# Recognition of a BrnT family toxin by a nanobody

The target was a BrnT family toxin from Candidatus Roizmanbacteria, possibly a single domain of the protein: MKRLIWDDINREHIKKHGVRVKEVNEAYLNKKLVSLSYLRRIKILGTTNKGRLLAIIISQNYCVVTARDMSRKERTKYYEKFKTD

The binder was a 118-residue nanobody (VHH) with this starting sequence: QVQLVETGGGLVQAGGSLRLSCATSGFTSDPPFMGWYRQAPGKERELVASIILGDFIKYADSVKGRFTISRDNAKNTISLEMNSLKPDDTAVYYCNIYDFSRDRFANWGQGTQVTVSS

In silico complex, binder last:
């Protein structure tokens, strides 16, 4: 699996959402929903190892554009994926 | 640089099947996005099937359950299996992938015509 690309700009950007690089990398490895987003970016919905629900936006070259907590709509879609029987 | 060649189109009666193939050259590693698109006369090109981050497959609602996208890394091909074809599926079909050497999506190929008669 290709690793996410980090630089000083995106590391500083995610701090504004209270999100750490470690949490983003965990949620990326635990991703459950992926879709094509605005401007042909890729949106990833996943959970950290401690259960935090993150939305991660990456460019087509795997560079992190932003990462934040899931919105209400995103959490709804995420929980529907885990519906069983 | 990436070059894309679509094949497998043709004329088919409604209810029939076709398998499209996209040969890619200049392609060196796992692109994060691979997609099949279609464009009917007078309409915008639309995404119908995609593979995202290698494992995540998405379909447009209009083709879900009827179309199957797949990839063959050994042959550098992306395929679209189309079943239960309808006249509304009539379009030129195109593939596209991200071109790492140019940091953008590849230039579009010529596409392959699919025509579904009633």
């Amino acid at each position: 699996m290709k690793r996410l690309i980090w630089d000083d700009i995106n590391r500083e950007h995610i701090k504004k959402h209270g999100v750490r690089v470690k949490e983003v990398n965990e949620a990326y490895l635990n991703k459950k929903l992926v879709s094509l987003s605005y401007l042909r970016r890729i949106k990833i919905l996943g959970t950290t190892n401690k259960g935090r629900l993150l939305a991660i936006i990456i460019s087509q070259n795997y560079c992190v554009v932003t990462a934040r907590d899931m919105s209400r709509k995103e959490r709804t879609k995420y929980y529907e994926k885990f519906k069983t029987d | 640089q990436v070059q894309l060649v679509e094949t497998g189109g043709g004329l088919v009666q409604a209810g029939g099947s076709l398998r499209l193939s996209c040969a890619t050259s200049g392609f060196t590693s796992d692109p994060p996005f691979m997609g099949w698109y279609r464009q009917a006369p007078g309409k915008e090109r639309e995404l119908v099937a995609s593979i995202i981050l290698g494992d995540f497959i998405k379909y447009a609602d209009s083709v879900k359950g009827r179309f199957t996208i797949s990839r063959d890394n050994a042959k550098n091909t992306i395929s679209l299996e189309m079943n239960s074809l309808k006249p509304d599926d009539t379009a030129v079909y195109y593939c596209n992938i991200y071109d790492f050497s140019r940091d953008r999506f590849a230039n579009w190929g010529q596409g392959t015509q699919v025509t579904v008669s009633s």

The site centered on the target's strand residues K32 to L36, R40, I42 and I44. It also took in the loop residues K2, K31 and Q60 to Y62, and the helix residue Y28. The nanobody initially met it with P32 and F33 in CDR1, with I52, L53 and F56 in CDR2, and with Y98, F100 and F105 in CDR3. Numbering is sequential along each chain and follows no antibody scheme.

All structures and binding changes described here were computed, not observed. Each step made substitutions in the current lead, the best binder so far, and was judged against it.

## Step 1. I52L, F56V and K58R

The first variant combined I52L, F56V and K58R, and it was predicted to bind less well. In CDR2, I52 had packed against the target's V34, S35 and I42, and F56 against K31 and V34, while K58 only grazed V34. The variant could not be placed reliably on the target, and the loss could not be assigned to any one substitution. The starting design remained the current lead.

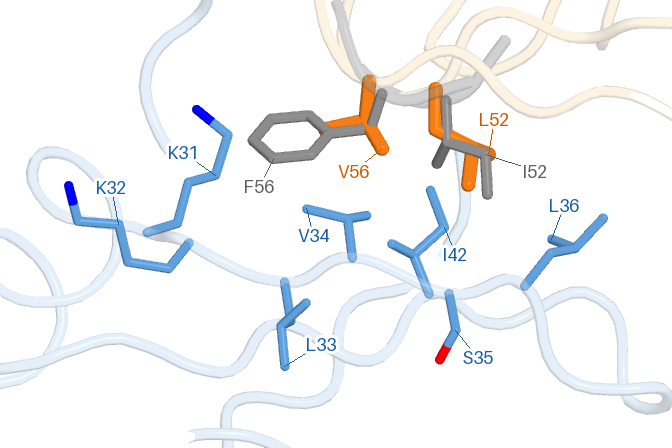
I52L and F56V near the target's K31, V34, S35 and I42, with old side chains in gray, new ones in orange and target residues in blue. Each close-up shows one of several predicted models, with close polar atoms joined by dashes; the description keeps to bonds found in a majority of the models.

## Step 2. F56L

On its own, F56L seemed to hurt modeled binding. The CDR2 phenylalanine had rested on the target's K31 and V34, and with leucine the complex became uncertain. Leucine is also hydrophobic, so the position probably benefited from a broad, flat ring, which can cover both a valine and the hydrocarbon stem of a lysine.

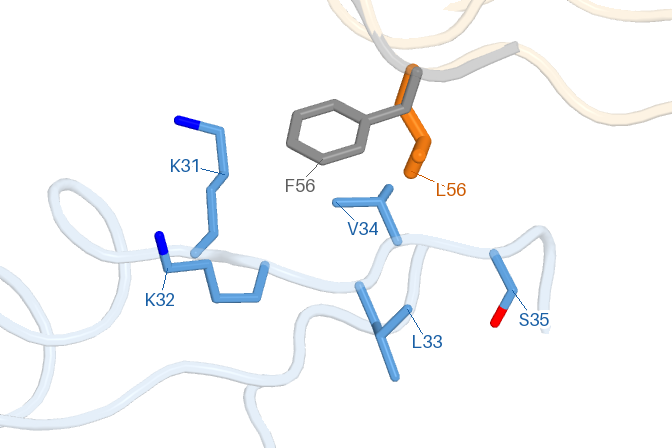
F56L, laid onto the earlier design's pose, beside target residues K31 to S35.

## Step 3. L53K

According to the calculation, L53K severely compromised binding. L53 in CDR2 had nestled among the target's K31, V34, I42, I44 and Y62, and no dependable arrangement emerged for the lysine variant. The likely cost was that of burying a charge in largely nonpolar surroundings, next to a target lysine of the same sign.

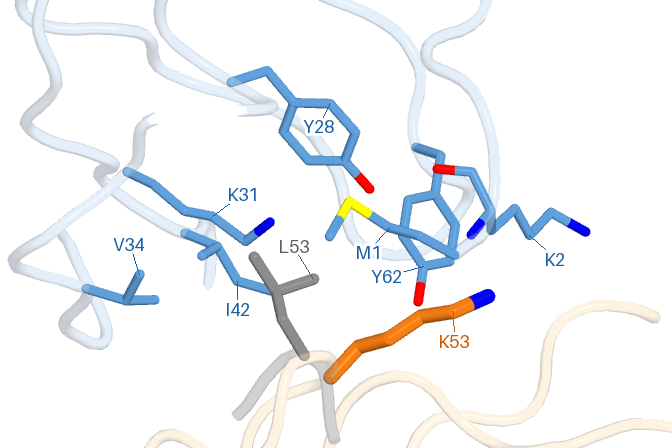
L53K, superimposed on the earlier design's pose, with the target's Y28, K31, V34, I42 and Y62.

## Step 4. D30T, F56V and Y98N

With D30T, F56V and Y98N in place, the binder was expected to bind far worse. D30 in CDR1 had only brushed the target's Y62, whereas F56 had covered K31 and V34, and Y98 in CDR3 had leaned on Q60. The new geometry was unresolved. Removing two aromatic rings plausibly cost packing surface, although the individual effects could not be separated.

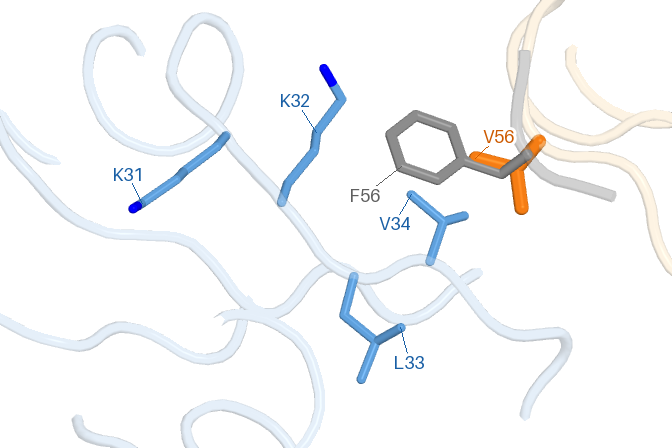
F56V beside the target's K31, K32, L33 and V34.

## Step 5. R102S

The substitution modeled next was R102S, and it appeared to impair binding. This CDR3 arginine had made no stable contact with the target, yet the serine variant lacked a well-defined binding mode. The contacts did not explain the result.

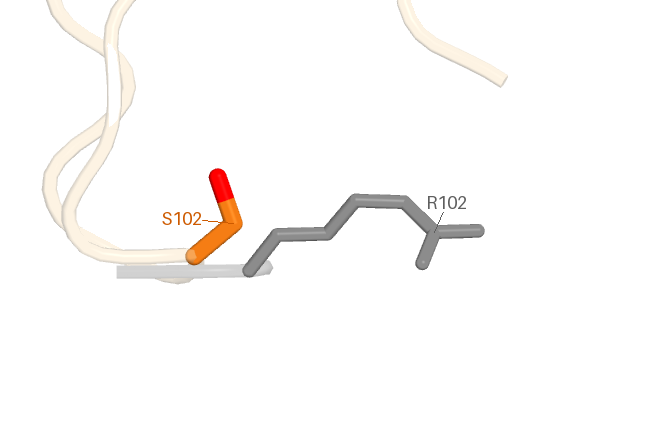
R102S, with no target residue close enough to be drawn.

## Step 6. K58R

Tested alone, K58R seemed to weaken predicted binding. K58 in CDR2 had only skimmed the target's V34, and the arginine variant could not be positioned with confidence. Since the charge was conserved, the bulkier guanidinium group may have been harder to accommodate beside the target strand.

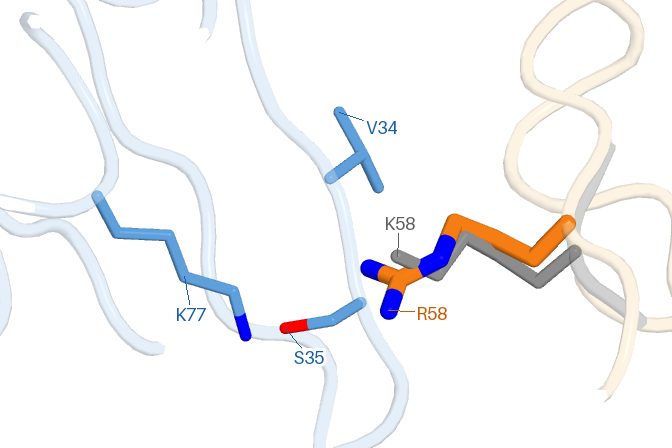
K58R with the target's V34, S35 and K77.

## Step 7. P32V

By the model's estimate, P32V compromised binding. P32 in CDR1 had fitted against the target's I42, Q60 and Y62, and the valine variant yielded no trustworthy complex. The two residues are similar in size, but proline also restrains the backbone, so it may have held the loop in a shape suited to the site.

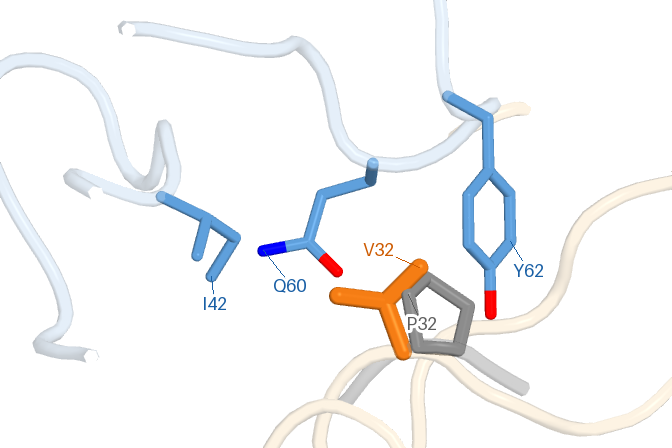
P32V among the target's I42, Q60 and Y62.

## Step 8. D30F

Carrying D30F, the binder was predicted to bind about as well as before. Like the aspartate, the phenylalanine in CDR1 made only glancing contact with the target's Y62, although the binder's F100 now packed against that tyrosine. Position 30 appeared too peripheral for a large hydrophobic group to pay off, and the substitution was not kept.

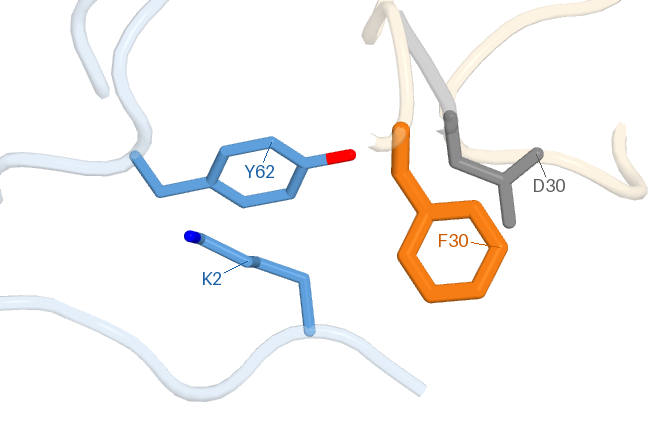
D30F near the target's K2 and Y62.

## Step 9. F100V

Modeling of F100V left binding apparently unaffected. F100 in CDR3 had packed against the target's N61, whereas valine only grazed Q60 and N61. The binder's P32 also lost its packing with the target's I42, and F105 its packing with Q60. That these losses cost so little suggested that the ring at position 100 was dispensable. The current lead was unchanged.

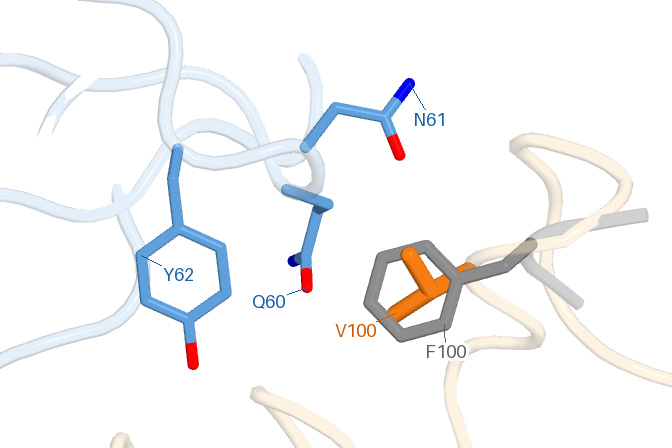
F100V beside the target's Q60, N61 and Y62.

## Step 10. F105Y

The addition of a hydroxyl by F105Y seemed to hurt computed binding. F105 in CDR3 had lain against the target's R40 and Q60, and the tyrosine variant's placement was doubtful. One possible reason was that the hydroxyl gave up contact with water without finding a hydrogen-bond partner.

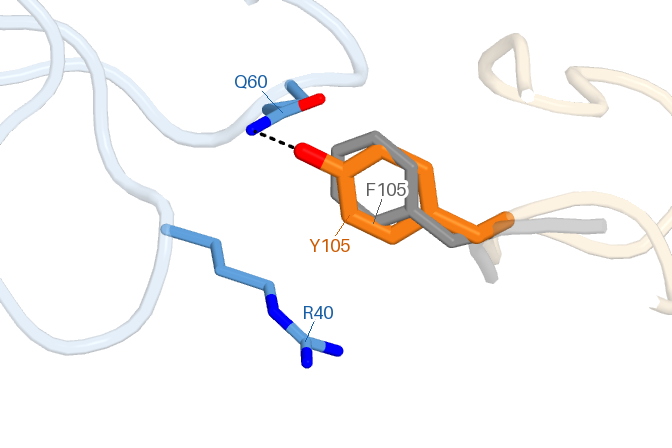
F105Y with the target's R40 and Q60.

## Step 11. F33Y, F56Y and K58I

In the calculation, F33Y, F56Y and K58I together reduced binding. F33 in CDR1 had packed against the target's L36 and F56 against K31 and V34, with K58 at the fringe of V34. No convincing complex was obtained. The new hydroxyls may have suited these nonpolar contacts poorly, but the isoleucine could equally have been responsible.

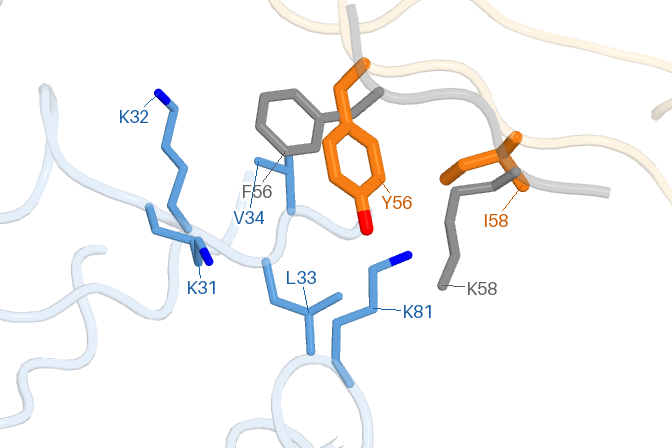
F56Y and K58I near target residues K31 to V34 and K81.

## Step 12. I52E

With I52E in CDR2, the binder was expected to hold the target less well. The isoleucine had sat against the target's V34, S35 and I42, and the glutamate variant had no clear bound arrangement. A carboxylate is costly to strip of water, and this patch offered no positive charge in apparent compensation.

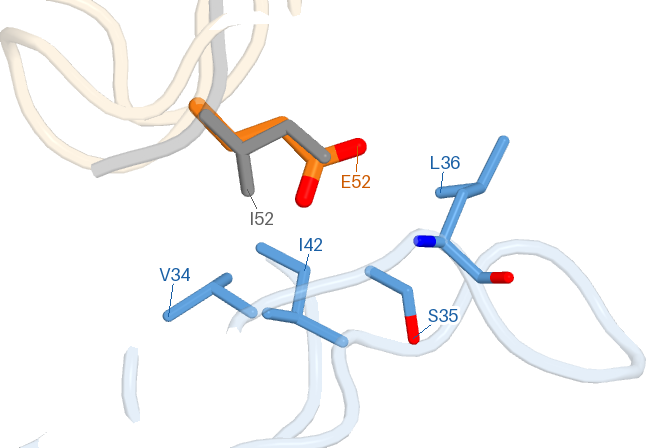
I52E, laid onto the earlier design's pose, with the target's V34, S35, L36 and I42.

## Step 13. L53V

The next case was L53V, which was predicted to impair binding greatly. Leucine had reached the target's K31, V34, I42, I44 and Y62, while the valine variant could not be reliably placed. Valine is shorter and branches closer to the backbone. Together with the lysine result, this suggested that the pocket selected for shape as well as nonpolar character.

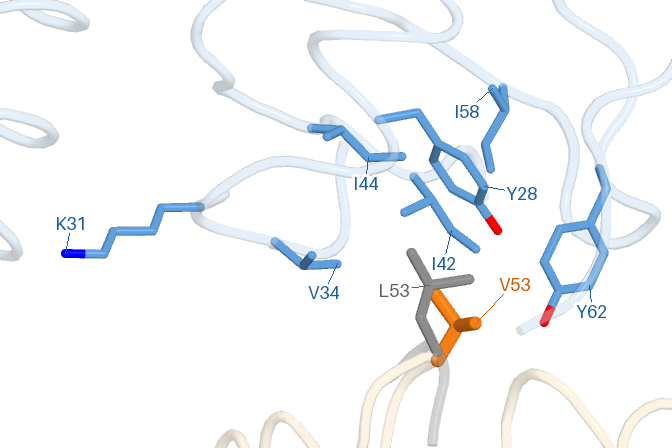
L53V amid the target's K31, V34, I42, I44 and Y62.

## Step 14. K58N, Y98F and F105W

The combination of K58N, Y98F and F105W seemed to help modeled binding substantially. Where K58 had only grazed the target's V34, N58 formed a hydrogen bond to the backbone of that residue and packed against S35. In CDR3, F98 retained the contact with Q60, and W105 those with R40 and Q60. Elsewhere in the binder, framework L47 and I52 gained packing against the target's L36, and F100 against K2, while P32 lost its packing with I42.

A short amide is well suited to pairing with exposed strand backbone, and an indole offers a broad face to arginine and glutamine side chains. Either may have contributed, as may the removal of the hydroxyl at position 98, but none was tested alone. All three substitutions were carried forward as the current lead.

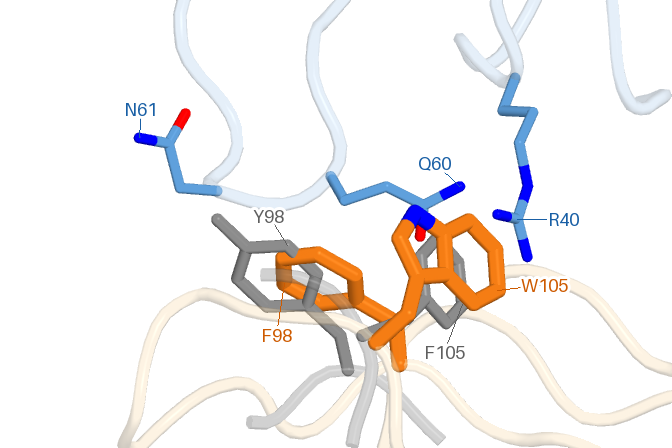
F105W and Y98F with the target's R40, Q60 and N61.

## Step 15. P32R, I52Y and F98T

According to the model, P32R, I52Y and F98T sharply compromised binding. In the current lead, P32 had contacted the target's Q60 and Y62, I52 had packed against V34 to L36 and I42, and F98 had rested on Q60. The variant's position was indeterminate. Crowding at positions 32 and 52 and a lost ring at 98 were all plausible causes.

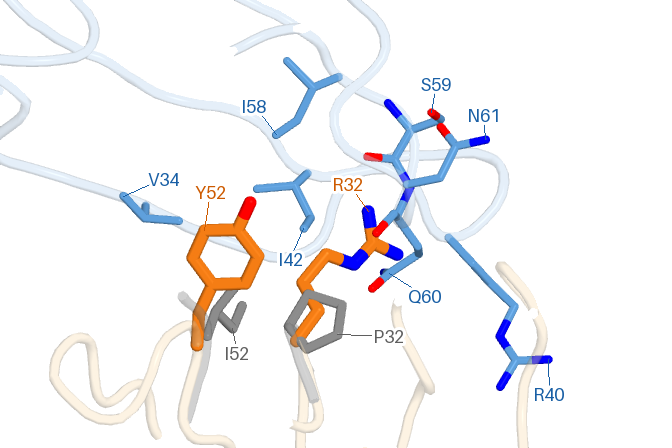
I52Y and P32R, overlaid on the earlier design's pose, near the target's V34, R40, I42 and Q60.

## Step 16. L53I, F56M and N96Y

With L53I, F56M and N96Y in place, predicted binding was far worse. L53 had occupied the pocket around the target's I42 and I44, F56 had covered K31, K32 and V34, and N96 in CDR3 had just reached R40. No reliable complex resulted. The loss agreed with the earlier sensitivity of positions 53 and 56, although the tyrosine's role was unknown.

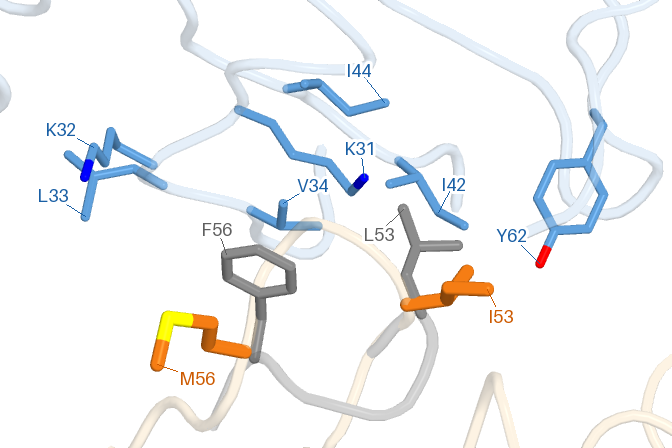
L53I and F56M, laid onto the earlier design's pose, with the target's K31, K32, V34, I42, I44 and Y62.

## Step 17. I52F

Modeled alone, I52F appeared to impair binding severely. I52 had fitted against the target's V34, S35, L36 and I42, and the phenylalanine variant's orientation was uncertain. The ring was probably too bulky for this space. Variants with leucine, glutamate or tyrosine here had also lost ground, consistent with a close fit to isoleucine.

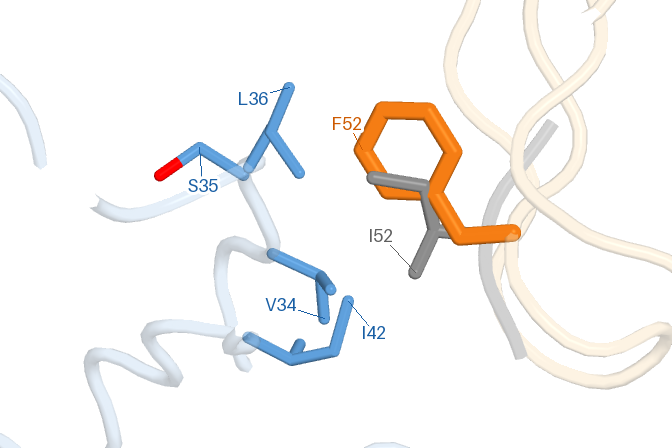
I52F against the target's V34, S35, L36 and I42.

## Step 18. D103S

In CDR3, D103S seemed to help computed binding. The aspartate had only brushed the target's N61, whereas serine formed a hydrogen bond to it, and the binder's F98 gained packing against the same residue. A small, neutral hydroxyl could presumably approach the asparagine more easily than a strongly hydrated carboxylate. This variant became the current lead.

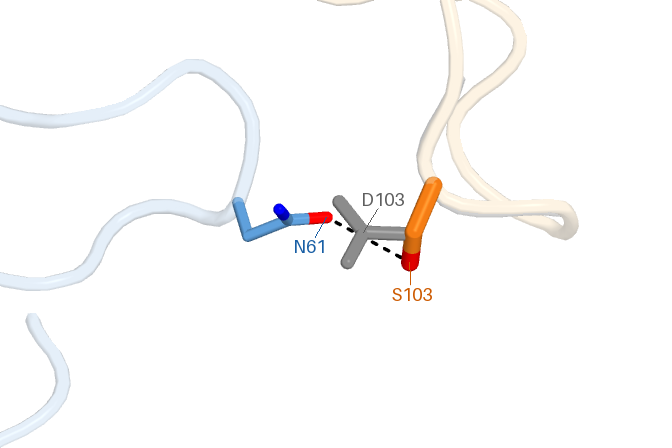
D103S beside the target's N61.

## Step 19. F100L

By the calculation, F100L boosted binding. F100 in CDR3 had by now been packing against the target's K2, N61 and Y62. Leucine kept K2 and Y62 but gave up N61, and the binder's F56 gained contact with the target's L33. The contacts alone did not settle the cause. Leucine may have fitted more comfortably than the ring while reaching farther than valine, which had been neutral in the earlier background. The substitution was kept.

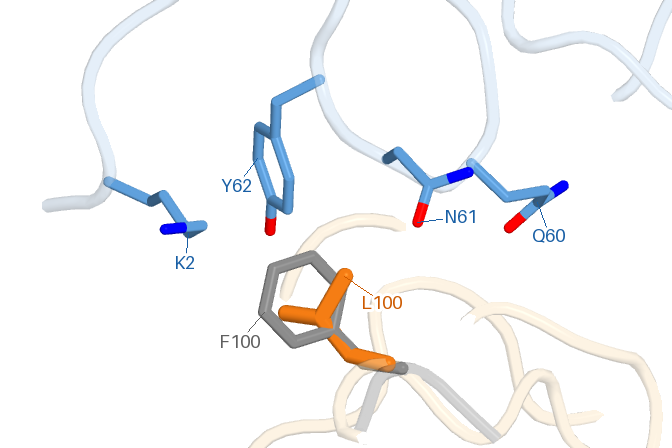
F100L with the target's K2, Q60, N61 and Y62.

## The final design and what the predictions favored

The best design overall carried K58N, Y98F, F100L, D103S and F105W. It was predicted to bind far better than the starting nanobody, through a confidently modeled interface.

Its sequence was: QVQLVETGGGLVQAGGSLRLSCATSGFTSDPPFMGWYRQAPGKERELVASIILGDFINYADSVKGRFTISRDNAKNTISLEMNSLKPDDTAVYYCNIFDLSRSRWANWGQGTQVTVSS

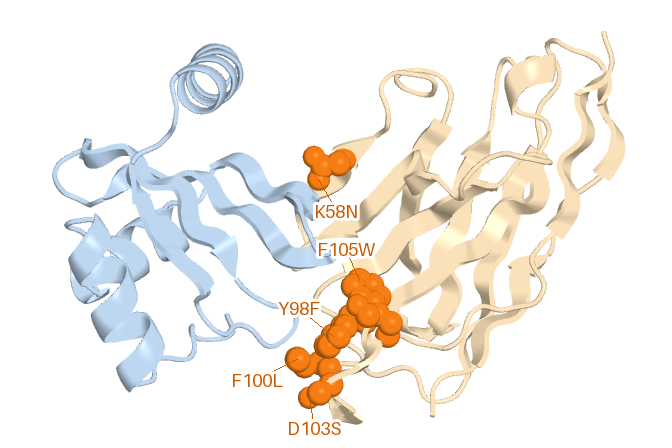
The whole final complex, with the target in pale blue, the binder in pale orange and the side chains that differ from the start as orange spheres.

Against the target's strands, the predictions favored closely fitted hydrophobic side chains from CDR2. These were isoleucine at 52 against V34 to L36 and I42, leucine at 53 in the pocket lined by V34, I42, I44 and Y62, and phenylalanine at 56 over K31 to V34. The binder's F33 and L47 covered the target's L36, and the best design used asparagine at 58 to hydrogen-bond to the backbone of V34.

Around the target's R40 and its Q60 to Y62 loop, the predictions favored proline at 32, leucine at 100 and a serine at 103 bonded to N61. They also favored phenylalanine at 98 and tryptophan at 105, though these were supported only jointly with N58.

The changes to avoid, on the same computed evidence, were charge at 52 or 53, an aromatic ring at 52, a shorter side chain at 53 and loss of the ring at 56. Valine at 32, arginine at 58 and tyrosine at 105 were also disfavored, as was serine in place of R102, despite that arginine's lack of a stable target contact.